Q: The target is a GAF domain-containing protein from Peptostreptococcus: MFDIKIFDGLSTEEKYASMVMAIRGLVDTDDSVVSKLANASALINAIVGRMNWCGFYLDNGKQLELGPFQGMPACTKINYESGVCGKSFSIKKTLRVDNVHNFEGHIACDAASNSELVIPIIKDGVCKGVLDMDSAEFSRFGELEEKYIGECVKIIEAHVF

The starting binder is a nanobody: QVQLQESGGGLVQAGGSLRLSCAASGNSIRNYYVGWYRQAPGKERELVASIFAQGYPGYADSVKGRFTISRDNAKNTVYLQMNSLKPEDTAVYYCAALEEPGDTIRIGREETYDYWGQGTQVTVSS

A: All structures and binding outcomes discussed here come from a prediction model, and none is measured.

Q: The first variant makes D103Q and I107W in the binder's CDR3, with each chain numbered sequentially. D103 forms a backbone hydrogen bond with target T94, while I107 forms one with target R96 and rests against target V97 and F103. What happens?

A: Predicted binding is reduced, so the starting design remains the parent sequence. No reliable complex emerges. Tryptophan may be too bulky for the space beside target V97 and F103, though either edit could be responsible.

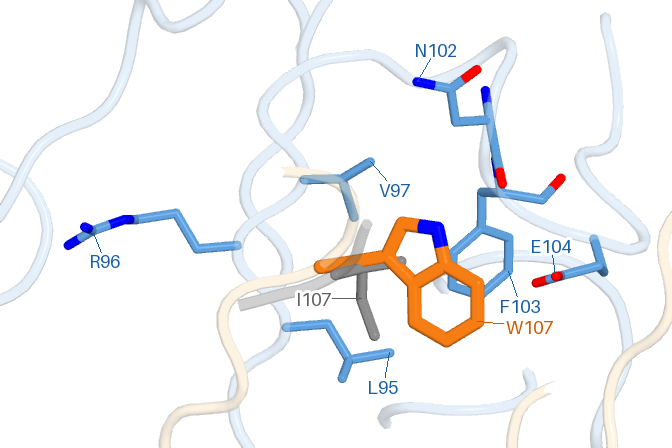
I107W is shown near target R96, V97 and F103, with the old side chain gray, the new one orange and target residues blue. These views use one predicted model apiece and draw its polar contacts as dashes; the text goes by what most predictions agree on, which may be fewer bonds.

Q: What about I105Q? This CDR3 isoleucine lies against target K93 and L95, and its backbone pairs with target T94 and R96.

A: Computed binding goes down, and the binder's placement becomes uncertain. A polar amide is probably a poor partner for the nonpolar surface formed by target L95 and the stem of K93.

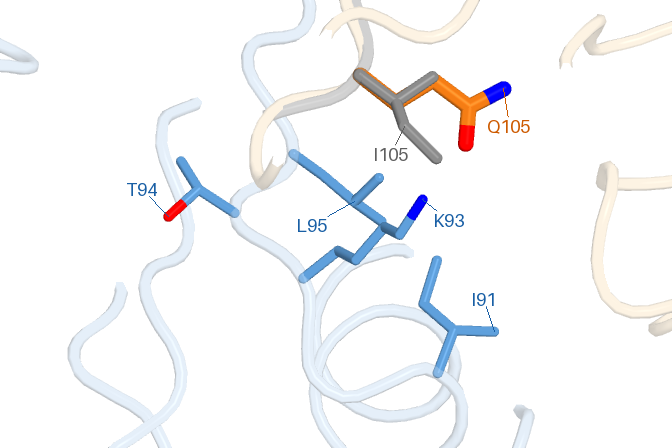
I105Q is shown beside target K93, T94 and L95.

Q: Next come Q54T and D103L. In CDR2, Q54 touches target I91, and D103 has its backbone bond to target T94. How does this pair fare?

A: The predicted effect is negative. Without a dependable model of the complex, the contacts cannot explain the drop or assign it to either edit.

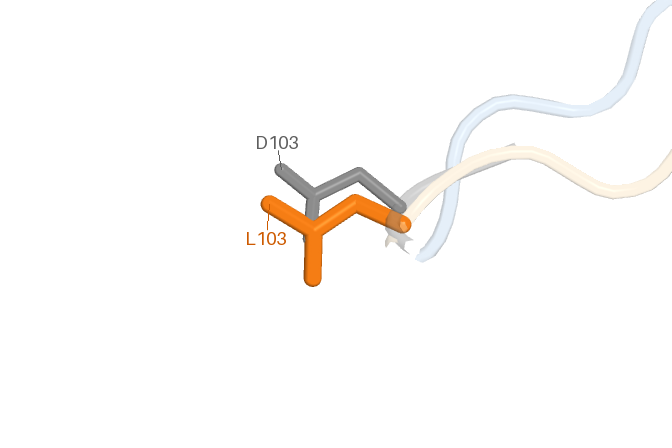
D103L is shown with no target residue close enough to draw.

Q: Y56R replaces a CDR2 tyrosine that contacts target E81, S90 and I91. What does arginine do there?

A: Predicted binding is weaker, with no well-defined docking position. Arginine could in principle pair with target E81, but target K87 is also nearby, so a long, positive side chain may be unwelcome.

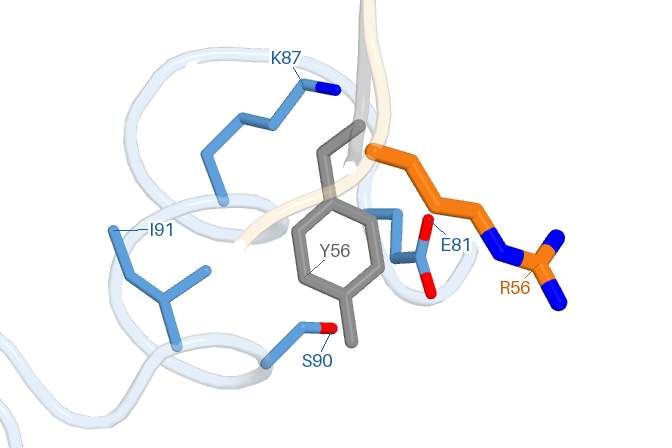
Y56R is shown among target E81, K87, S90 and I91.

Q: And I107L alone? The isoleucine sits against target V97 and F103, with a backbone bond to target R96.

A: Predicted binding is greatly improved, and this variant becomes the parent sequence. L107 gives up the contact with target V97 but keeps F103, and its backbone now bonds to both target R96 and D98. Binder E100 gains a salt bridge to target K93 and binder G108 a backbone hydrogen bond to target N102, while binder Y59 stops leaning on target E104. Leucine branches farther from the backbone than isoleucine, which may let CDR3 lie more snugly along the target strand.

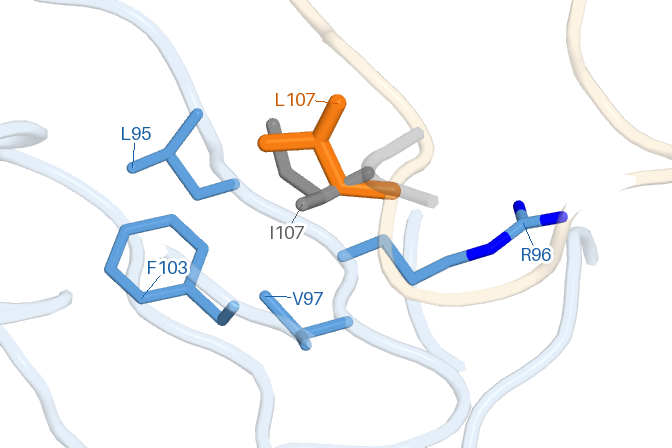
I107L is shown beside target L95, R96, V97 and F103.

Q: F52P and Y56L both alter CDR2. F52 covers target K87, I91 and L95, and Y56 meets target E81, S90 and I91. What is the result?

A: Computed binding goes down sharply, and the binder finds no convincing position. Proline removes the aromatic surface and constrains the backbone, a plausible cause, although Y56L may contribute.

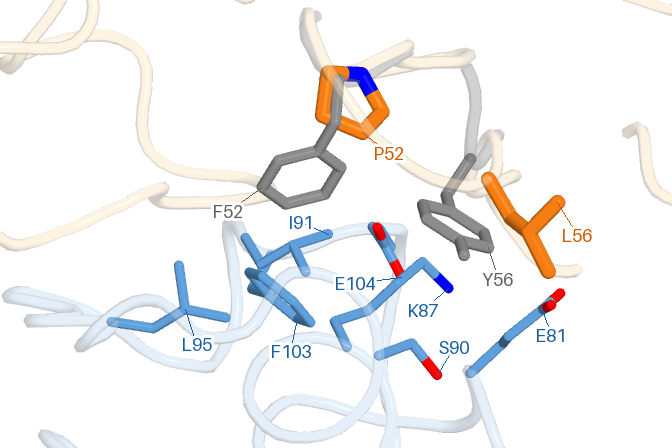
F52P and Y56L are laid onto the parent's pose near target E81, K87, I91 and L95.

Q: Suppose the edits are Y56A and D103N, at the tyrosine touching target E81, S90 and I91 and the aspartate bonded to target T94?

A: Predicted binding is stronger, and both edits join the parent sequence. A56 touches only target E81, N103 keeps the backbone bond to target T94, and binder R106 no longer rests on target R96. The tyrosine ring appears dispensable. Removing a negative charge may also help, but the contacts do not show which edit brings the gain.

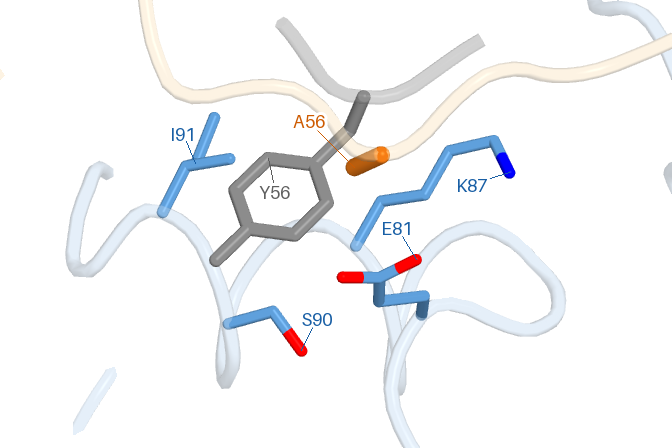
Y56A is shown near target E81, K87, S90 and I91.

Q: How about P57R with R109Q? The backbone of P57 in CDR2 hydrogen-bonds to target K87, and R109 in CDR3 lies against target D98 in a salt bridge.

A: Predicted binding is reduced. R57 only grazes target K87, and binder A56 loses target E81. Q109 stays against target D98, trading the salt bridge for hydrogen bonds to target D98 and S139. Since glutamine keeps a foothold, the loosened CDR2 may be the greater cost.

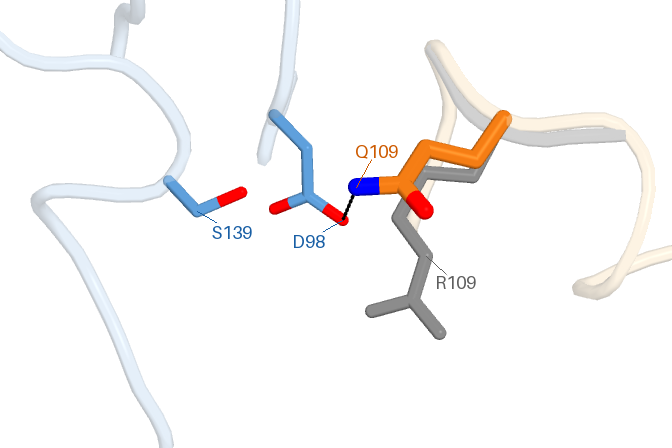
R109Q is shown with target D98 and S139.

Q: P57L and R109P change those same partners of target K87 and D98. Where does that lead?

A: The predicted effect is strongly negative. L57 retains the backbone bond, and P109 touches target D98 without a salt bridge. Binder F52, A56 and Y59 lose contacts with target L95, E81 and G105, respectively, although binder R106 and L107 gain target R96 and V97. Removing one proline and adding another may reshape both loops unfavorably.

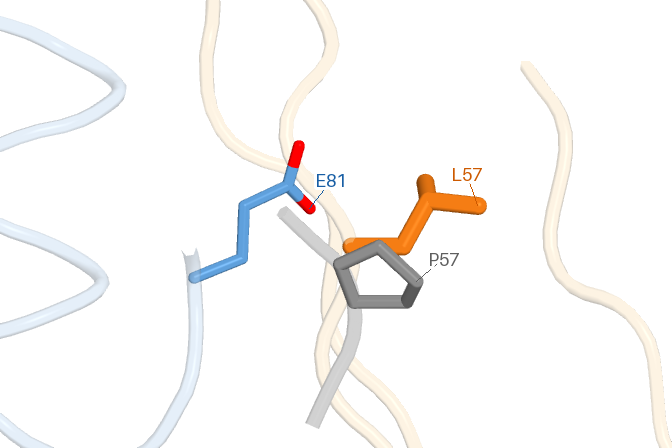
P57L is shown near target E81.

Q: Another variant combines G58Y and E100D. G58 just brushes target K87 and E104, while E100 holds target K93 through a salt bridge and a backbone hydrogen bond. What follows?

A: Predicted binding is much weaker, and the arrangement of the complex is uncertain. Tyrosine may crowd a spot suited to glycine, and the shorter aspartate may struggle to reach target K93. The two effects cannot be separated here.

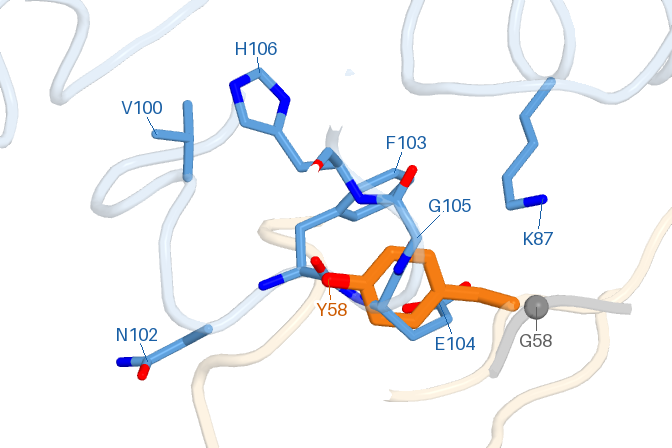
G58Y is laid onto the parent's pose near target K87, F103, E104 and G105.

Q: What of I105V with G108L? I105 contacts target K93 and L95 and pairs with the backbone of target T94 and R96. G108 bonds through its backbone to target N102.

A: Computed binding falls steeply, leaving no trustworthy interface to inspect. Valine may cover too little of the nonpolar patch, or leucine may obstruct a close approach that glycine allows.

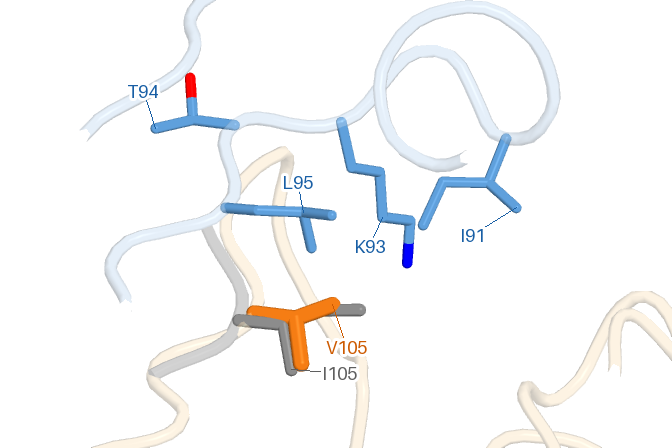
I105V is shown beside target I91, K93 and L95.

Q: N103I and I105Y also sit along that strand, where N103 bonds to target T94 and I105 lies over target K93 and L95. How do they do?

A: Predicted binding is greatly reduced, with no settled binding geometry. Tyrosine may be too large for position 105. That would fit a preference for isoleucine there, although N103I could also be costly.

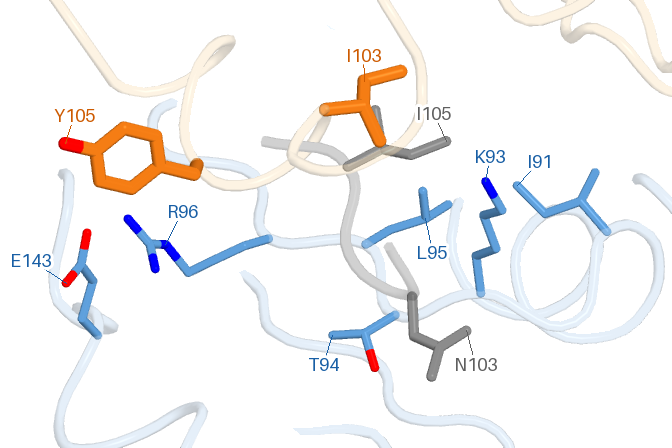
N103I and I105Y are laid onto the parent's pose near target K93, T94, L95 and R96.

Q: Then T104K and G108Y? T104 nestles against target T94 and E146 and hydrogen-bonds to the latter, while G108 has its bond to target N102.

A: The predicted effect is large and negative, and the binder cannot be placed reliably. Lysine complements the charge of target E146 but may not reproduce threonine's compact fit. A ring at binder position 108 could also clash.

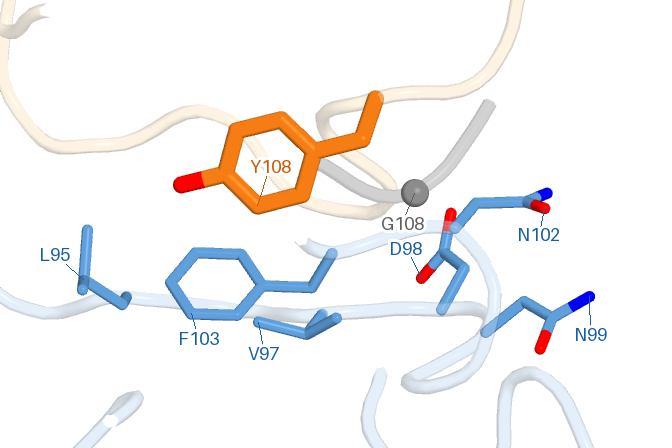
G108Y is laid onto the parent's pose near target V97, D98, N102 and F103.

Q: R30S and R109G remove two arginines. R30 in CDR1 has no consistent target contact, and R109 forms the salt bridge with target D98. Which way does it go?

A: Computed binding goes up, and both edits are carried forward. Neither new residue touches the target steadily. Binder R106 regains contact with target R96, while binder G108 loses its bond to target N102. These contacts do not explain the gain, but they suggest that the salt bridge from position 109 is optional.

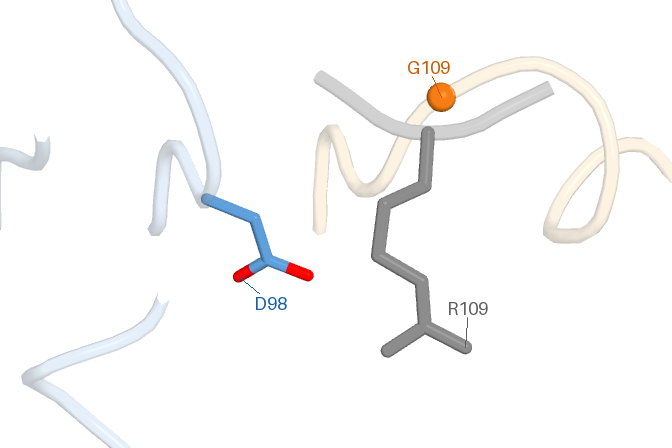
R109G is shown near target D98.

Q: L98Q and P101G change two CDR3 residues that make no lasting contact with the target. What is predicted?

A: Predicted binding is improved, making this the parent sequence. The new residues also lack steady contacts, but binder R106 shifts its packing from target R96 to D98, L107 reaches target L95, and G108 recovers its bond to target N102. One or both edits may act indirectly by helping the loop settle.

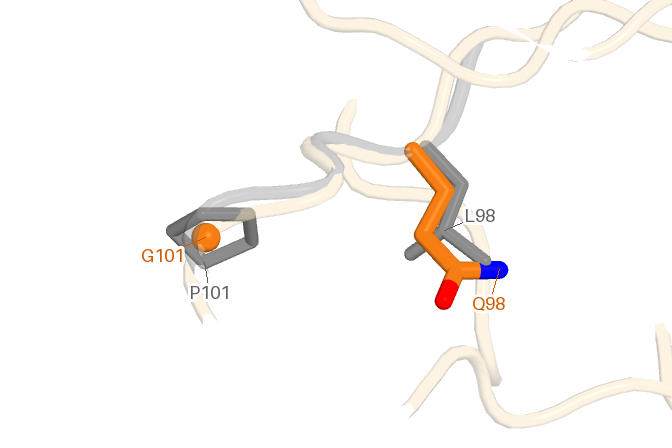
L98Q and P101G are shown with no target residue close enough to draw.

Q: What happens with F52A and T104Y? F52 spans target K87, I91 and L95, and T104 contacts target T94 and E146.

A: Predicted binding is far weaker, and no clear complex results. Alanine would leave much of the nonpolar patch uncovered, while tyrosine may not fit where threonine bonds to target E146. Either could account for the loss.

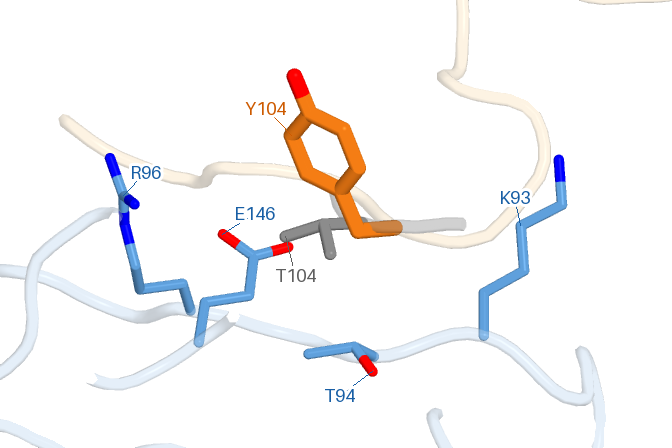
T104Y is shown among target K93, T94, R96 and E146.

Q: And Y33F with Y59K? Y33 in CDR1 lightly touches target F103, and Y59 in CDR2 skims target E104 and G105.

A: Computed binding goes down a long way. F33 has no steady contact, while K59 lies against target E104 and forms a backbone bond with it. Binder A56 loses target E81, L107 loses target L95, and R106 shifts its packing back from target D98 to R96. The local gain may come at the expense of the wider fit, though neither edit is tested alone.

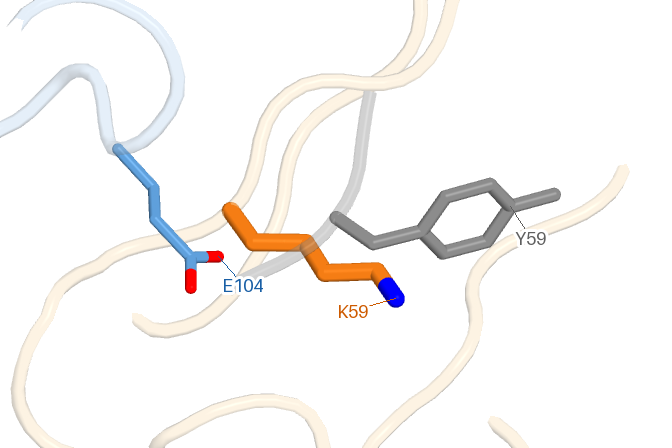
Y59K is shown beside target E104.

Q: F52L is a single edit at the ring covering target K87, I91 and L95. How does leucine compare?

A: Predicted binding is sharply reduced. L52 keeps only target I91. Binder A56 loses target E81, G102 loses its backbone bond to target K93, and R106 packs less closely against target D98. Hydrophobicity alone seems insufficient here: the broad ring probably bridges the patch and helps position both loops.

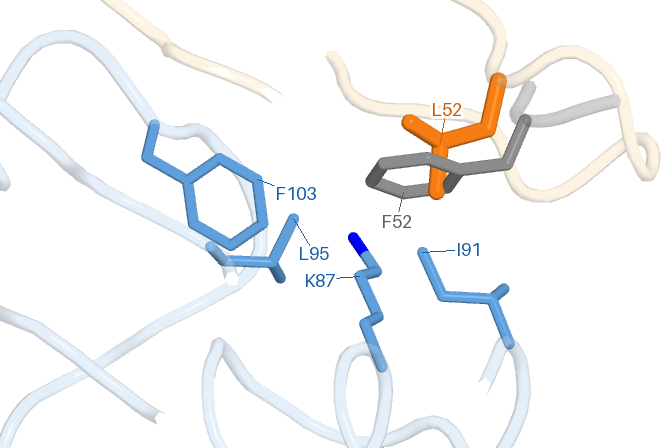
F52L is shown near target K87, I91, L95 and F103.

Q: Which design comes out best overall?

A: It carries R30S, Y56A, L98Q, P101G, D103N, I107L and R109G, and its predicted binding is far stronger than the starting design's, with a confidently modelled interface: QVQLQESGGGLVQAGGSLRLSCAASGNSISNYYVGWYRQAPGKERELVASIFAQGAPGYADSVKGRFTISRDNAKNTVYLQMNSLKPEDTAVYYCAAQEEGGNTIRLGGEETYDYWGQGTQVTVSS

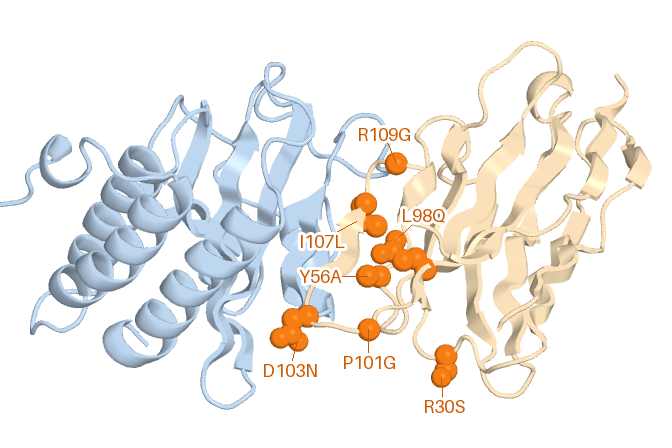
The whole final complex is shown with the target pale blue, the binder pale orange and side chains that differ from the start as orange spheres.

Q: What does this target want from a binder?

A: The predictions favor a CDR3 whose backbone pairs with target T94, R96 and D98 through binder positions 103, 105 and 107. Single edits give the clearest side-chain preferences: isoleucine at 105 over target K93 and L95, leucine at 107 against target L95, V97 and F103, and phenylalanine at 52 across target K87, I91 and L95.

Polar contacts surround that nonpolar core, linking binder E100 to target K93, T104 to target E146, R106 to target D98 and the P57 backbone to target K87, though their individual value is untested. Small residues suffice at binder positions 56 and 109, and asparagine is accepted at 103.

The predictions argue against shrinking binder F52, making 105 polar or putting arginine at 56. Less certainly, since the evidence comes from paired edits, they favor keeping binder P57, G58 and G108 and avoiding large side chains at 104 and 107.